# Editing a minibinder against a bacterial acyl-CoA thioesterase

An exposed strand edge offers backbone hydrogen bonds, but water already satisfies them, so a binder must replace that water while fitting its side chains to the surrounding surface. This site, on a bacterial YbgC/FadM family acyl-CoA thioesterase, set such an edge beside a helix and loops mixing greasy, polar and charged groups. All structures and binding effects described here were computed by a structure prediction model, and none was measured at the bench.

Target sequence: MHVYAVRIYYEDTDHSGVVYHANYLKYFERAREHLLGPDELVRLLKDQGVGFVVYKASLTFRAGATFGDVVEIRTDPRLVSDYRVAFTQNAHRQSDGELLVEGELDLVCVDANKQLVKLPASVTGQL

Starting binder: GPGAFKAQPGAALKVTIIFLPDGYLLIFRKAPADAEDEDKLTLKQEKFFAKDDDKVLRIINEQMD

The two are predicted to dock like this:
């Protein structure tokens, strides 16, 4: 399990004082990039012309976070096949452990022509 | 009001996003916050198509209002 922490500022919140629900897509993406390694992702793009794309994401919004909260994104990757990696990503408030958002995301790799390619060995070796 | 708003009762909302070559399919399901009432467990589905990322984000945020 990988943990990535996001501090909530006023700009993250809507008129009602809770985090914009769509922001969790961005927080989940940053968590995956941190898990895989930004330098490795840059290297894959530069050397092989490949990048990750989400082809399915399911999010369940249970509770809201507010200004001053620290939100922990807890990420578990799972190899599904030679072509697909699944991520379970859950957002918890750090102060009380409350589950805020549940996520299941399916990612694949594509080349510069948006053609599906096998997952790179450097990624599958990380699990 | 006197208390902090966290989530409204019955505010469990699920979105599934299917990423397509020409856009995004968004499927929303609403569920009650508690699962004690079978009628409250019946999910209402609404489907949207969006051509770009900004529209996706806007639709998600609007459905939570």
């Amino acid at each position: 399990m990988h943990v990535y922490a996001v501090r909530i500022y006023y700009e993250d919140t809507d008129h009602s004082g809770v985090v914009y629900h769509a922001n969790y897509l961005k927080y989940f993406e940053r968590a995956r990039e941190h898990l895989l390694g930004p330098d490795e992702l840059v290297r894959l793009l530069k050397d092989q012309g490949v990048g990750f794309v989400v082809y399915k994401a399911s999010l369940t919004f249970r509770a809201g976070a507010t200004f001053g909260d620290v939100v922990e994104i807890r990420t578990d990757p799972r190899l599904v096949s030679d072509y697909r990696v699944a991520f379970t990503q859950n957002a918890h408030r750090q102060s009380d452990g409350e589950l805020l958002v549940e996520g299941e995301l399916d990612l694949v790799c594509v080349d510069a022509n948006k053609q599906l390619v096998k997952l790179p060995a450097s990624v599958t070796g990380q699990l | 009001g006197p208390g902090a708003f966290k989530a409204q009762p019955g505010a469990a909302l699920k979105v599934t996003i299917i990423f397509l070559p020409d856009g995004y399919l968004l499927i929303f399901r609403k569920a009650p916050a508690d699962a004690e009432d079978e009628d409250k467990l019946t999910l209402k589905q609404e489907k949207f198509f969006a051509k770009d990322d900004d529209k996706v984000l806007r639709i998600i945020n609007e459905q939570m209002d």

In the starting model, the binder's first strand paired with the target's Y55 to F61 stretch, while its helix lay against target Y20, H21 and A22. Each design was made from, and compared with, the best so far, called the incumbent.

Design 1. Predicted affinity fell with the binder edits L13V and N61D. Strand residue L13 had made a backbone hydrogen bond with target F61, while helix residue N61 had rested on target Y20 and hydrogen-bonded to the backbone of H21 and A22. Aspartate adds charge and lacks asparagine's donor group, but the variant had no reliable pose, and this comparison could not separate the edits.

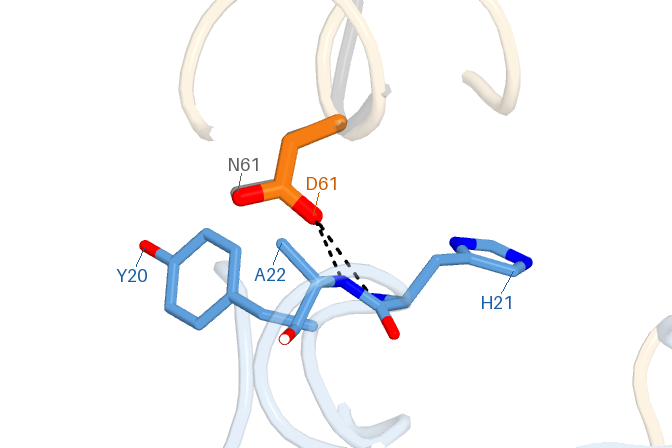
Binder edit N61D beside target Y20, H21 and A22, with the old side chain gray, the new one orange and target residues blue. The close-ups each come from a single predicted structure, whose polar contacts are dashed; a bond that most other predictions lack is treated as absent in the text.

Design 2. T16N lowered predicted affinity. This strand threonine had touched target K56 and hydrogen-bonded to S58. The asparagine variant could not be placed with confidence; threonine's branched, strand-favoring shape may have helped hold the pairing.

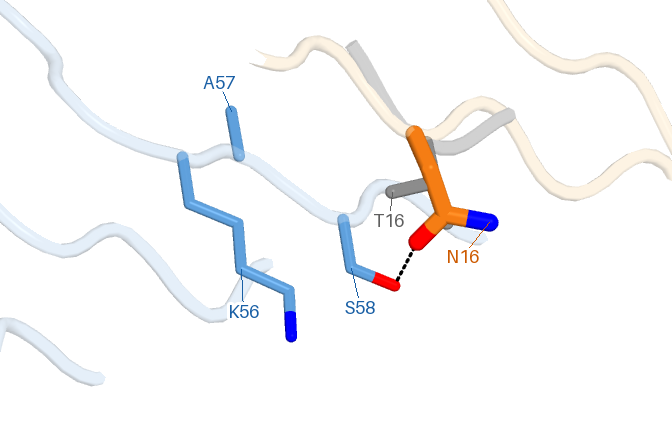
Binder edit T16N with target K56, A57 and S58.

Design 3. With I18A, predicted affinity fell sharply. The strand isoleucine had lain against target K56, whose long hydrocarbon stem offers a greasy surface. Alanine probably surrendered both that contact and some strand stability, though no dependable pose emerged.

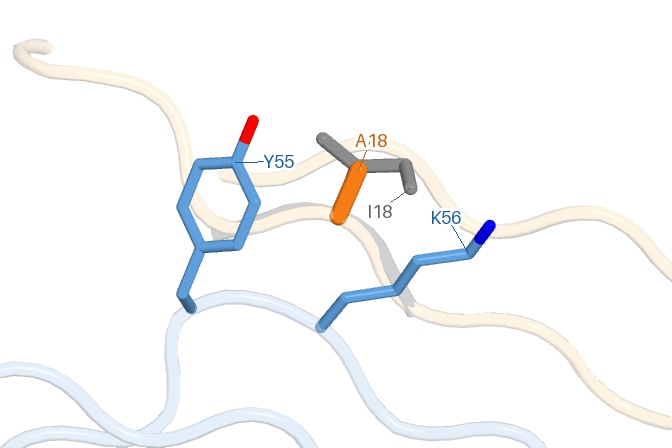
Binder edit I18A with target Y55 and K56.

Design 4. I18R brought a fall in predicted affinity, and the pose was uncertain. Arginine keeps more hydrocarbon than alanine but would put positive charge near target K56. Both results suggested a preference for a branched, nonpolar side chain here.

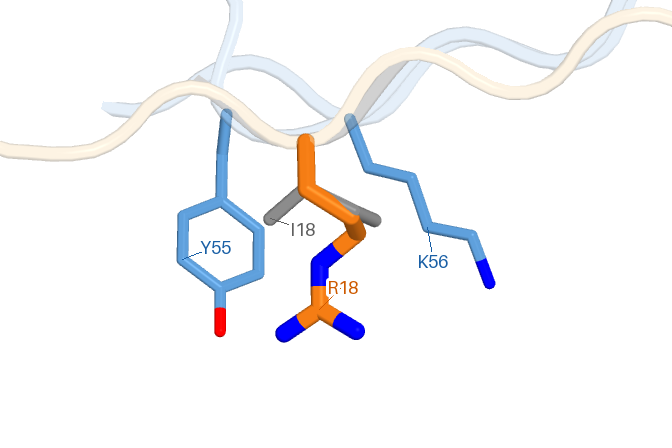
Binder edit I18R with target Y55 and K56.

Design 5. Together, I60Y and M64H sent predicted affinity steeply down. On the binder helix, I60 had contacted target H21 and A22, and M64 had contacted H21 and F61. Rigid, more polar rings may have fitted this patch poorly, but there was no trustworthy pose, and neither edit was tested alone.

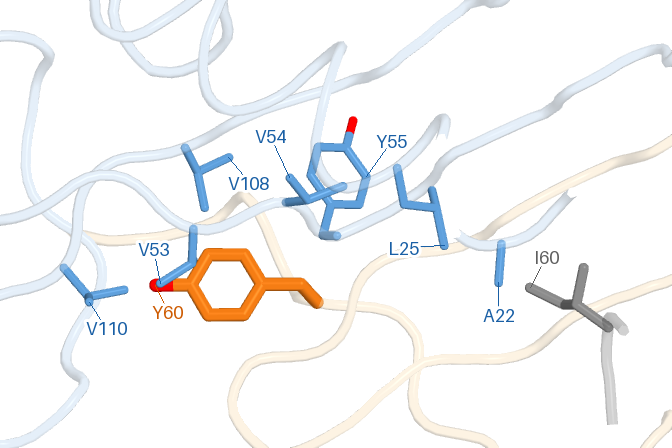
Binder edit I60Y, laid onto the earlier design's pose, with target residues including A22, L25 and Y55.

Design 6. L13V alone raised predicted affinity and gave a new incumbent. Valine kept the backbone hydrogen bond with target F61, and binder I60 gained contact with that same residue. The smaller, strand-favoring side chain perhaps let the helix settle closer. In hindsight, N61D was the likely liability in design 1.

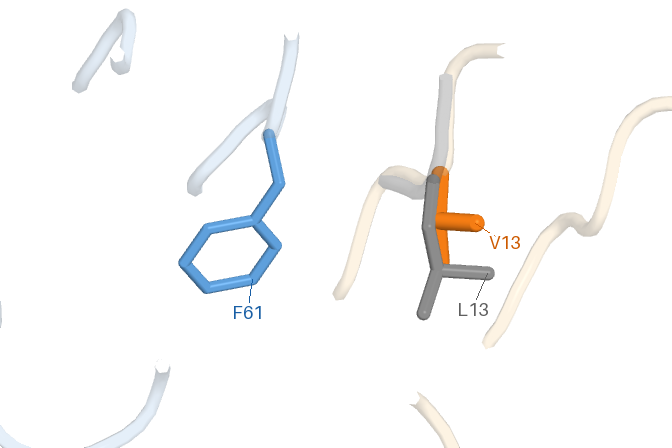
Binder edit L13V with target F61.

Design 7. Predicted affinity rose with F19L, which was carried forward. The strand phenylalanine had touched target V54 and Y55; leucine retained only the packing and backbone hydrogen bond with Y55. The contacts did not explain the gain.

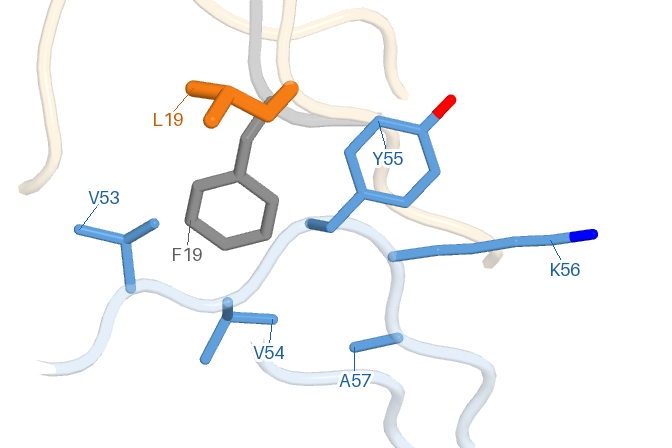
Binder edit F19L with target V53 through A57.

Design 8. P2H with M64S produced a large fall in predicted affinity. Loop residue P2 had made no lasting target contact, whereas M64 had nestled against target H21 and F61. Losing methionine's nonpolar reach was a plausible cause, but the complex was poorly defined, and an effect of P2H could not be excluded.

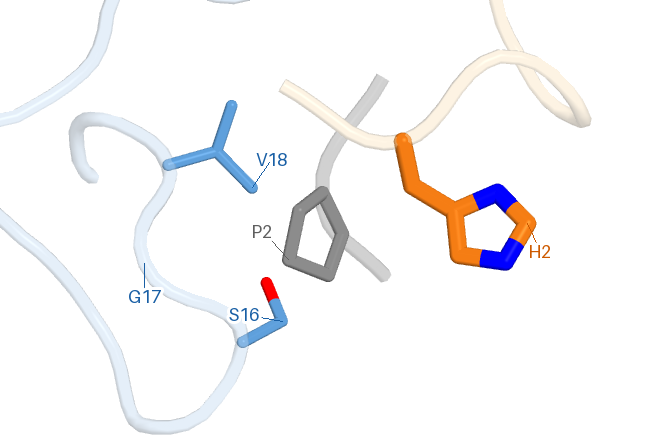
Binder edit P2H, laid onto the earlier design's pose, with target S16, G17 and V18.

Design 9. D65N left predicted affinity essentially unchanged, so the incumbent stayed. The binder's terminal aspartate had sat near target D14, another negative charge. Asparagine removed that side-chain charge but found no consistent partner, suggesting that relieving the repulsion was not enough.

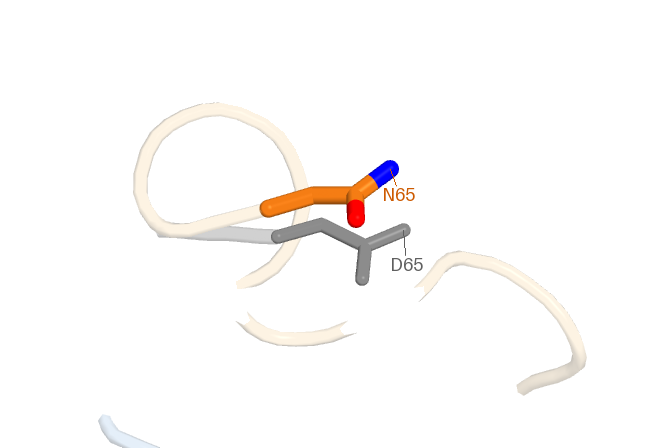
Binder edit D65N, with no target residue near enough to draw.

Design 10. After V15K, predicted affinity dropped steeply. In the paired strand, V15 had made a backbone hydrogen bond with target L59 and leaned on F61. The variant had no convincing placement, plausibly because burying lysine's charge against this greasy surface was costly.

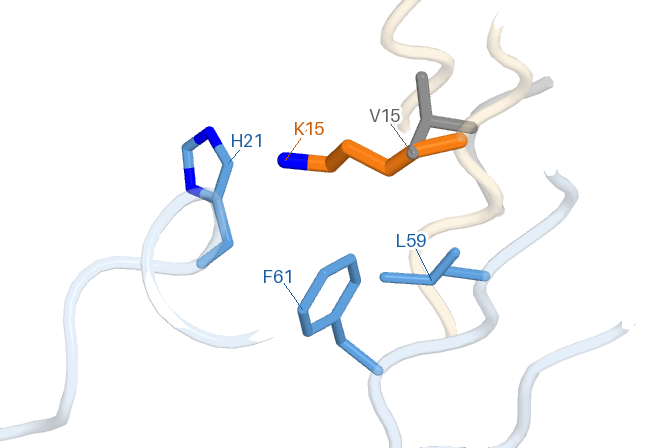
Binder edit V15K with target H21, L59 and F61.

Design 11. The strand edits V13Y and T16L greatly lowered predicted affinity. V13 had paired with the backbone of target F61, and T16 had contacted target K56 and S58. Tyrosine might have crowded its neighbors, and leucine lacks a hydroxyl to offer S58. With two edits and an unresolved pose, the blame could not be divided.

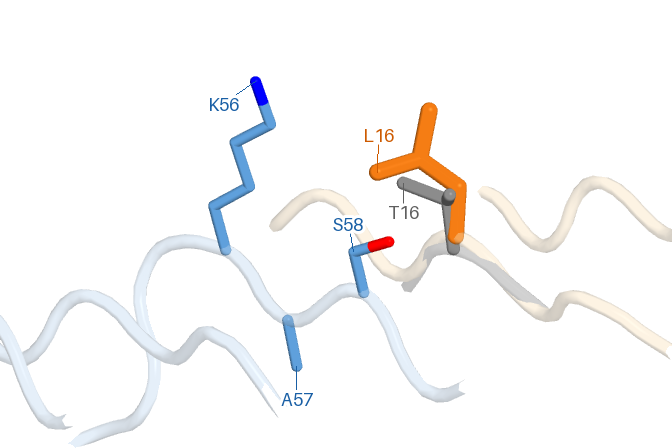
Binder edit T16L with target K56, A57 and S58.

Design 12. With A7L and E38I, predicted affinity rose sharply, and both edits entered the incumbent. Neither loop position had touched the target consistently before. Now L7 lay against target F61, R62 and A63, and I38 against T60. Binder A33 gained a backbone hydrogen bond to target R62, while binder I60 lost its contact with F61. The new nonpolar side chains apparently widened the interface, though their separate contributions were unknown.

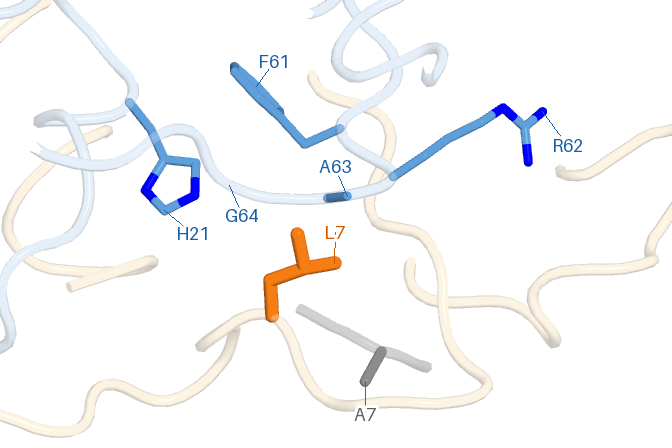
Binder edit A7L, with the old binder laid onto the new pose, near target H21 and F61 through G64.

Design 13. M64E caused a steep fall in predicted affinity. Methionine had covered target H21 and F61, and glutamate, which gave no credible pose, would bring a water-seeking charge to those rings. This single edit supported a need for nonpolar packing here, consistent with the histidine and serine variants.

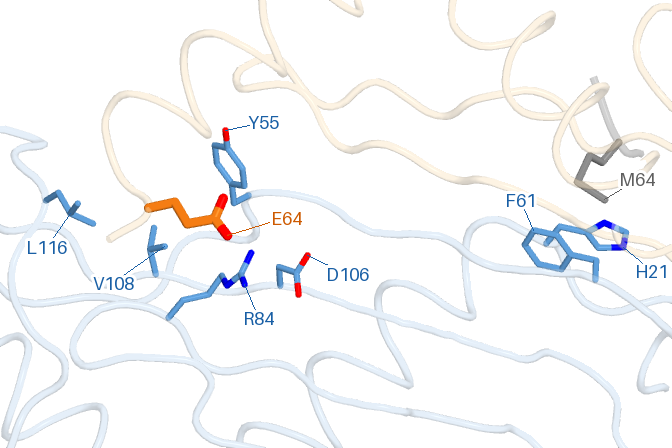
Binder edit M64E, laid onto the earlier design's pose, with target residues including H21, Y55 and F61.

Design 14. Predicted affinity fell with K14L. The strand lysine had only grazed target S58, L59 and T60. Leucine sat more firmly on S58 and T60, but binder I38 lost its own contact with T60, so one contact may have come at the expense of a more useful one.

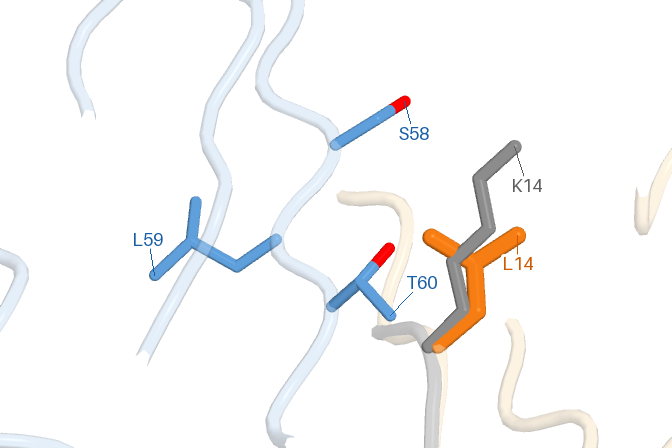
Binder edit K14L with target S58, L59 and T60.

Design 15. Combining D53R and D65N raised predicted affinity, and both were kept. Helix position 53, previously without a regular partner, now formed a salt bridge with target E29. Where D65 had faced a like charge, N65 hydrogen-bonded to target D14 and H21 and to the backbone of V19 and H21, and packed against D14 and Y20. Binder L7 also traded target R62 for H21. Since D65N alone had been neutral, the salt bridge may have helped position the binder's tail, although the incumbent had also changed since design 9.

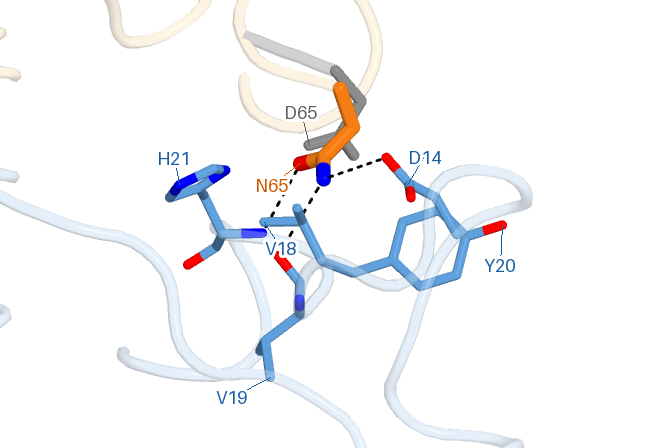
Binder edit D65N with target D14 and V18 through H21.

Design 16. K14M lowered predicted affinity greatly. Like lysine, methionine merely brushed target S58, L59 and T60, but binder L7 lost target H21 and F61, and binder I38 lost T60. Both nonpolar replacements thus disturbed loop contacts, suggesting that K14 helped organize the binder's loops.

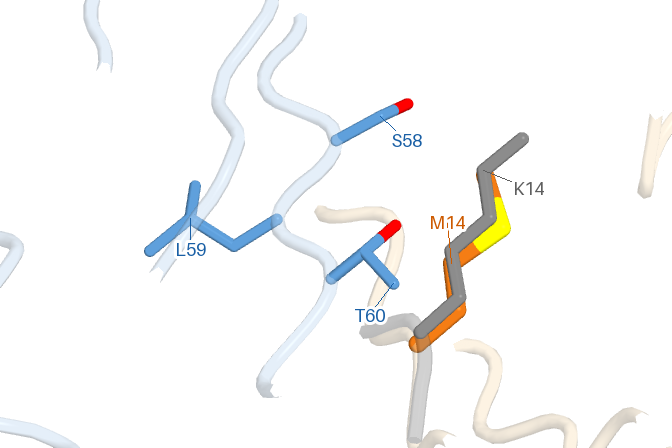
Binder edit K14M with target S58, L59 and T60.

The best overall was design 15, carrying A7L, L13V, F19L, E38I, D53R and D65N. Its interface was confidently modelled, and its predicted affinity stood far above that of the start.

Final binder: GPGAFKLQPGAAVKVTIILLPDGYLLIFRKAPADAEDIDKLTLKQEKFFAKDRDKVLRIINEQMN

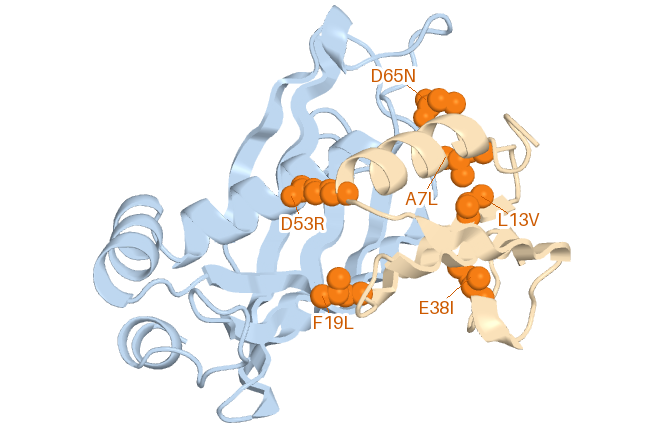
The final complex, with the target pale blue, the binder pale orange and side chains that differ from the start as orange spheres.

The predictions favored a binder strand whose positions 13, 15, 17 and 19 paired with the backbone of target F61, L59, A57 and Y55. Branched aliphatic side chains suited those positions and position 18, with threonine at 16 facing target S58. On the binder helix, the favored design placed nonpolar L57, I60 and M64 over target H21, A22, L25 and F61, with N61 bonding to target backbone. Two further binder features were favored as pairs: greasy loop residues at 7 and 38 around target T60 and F61, and R53 with N65 to meet target E29 and D14. The predictions argued against charge at binder positions 15, 18, 64 and probably 61, against shrinking I18, and against exchanging K14 for a nonpolar side chain, however little that lysine touched the target.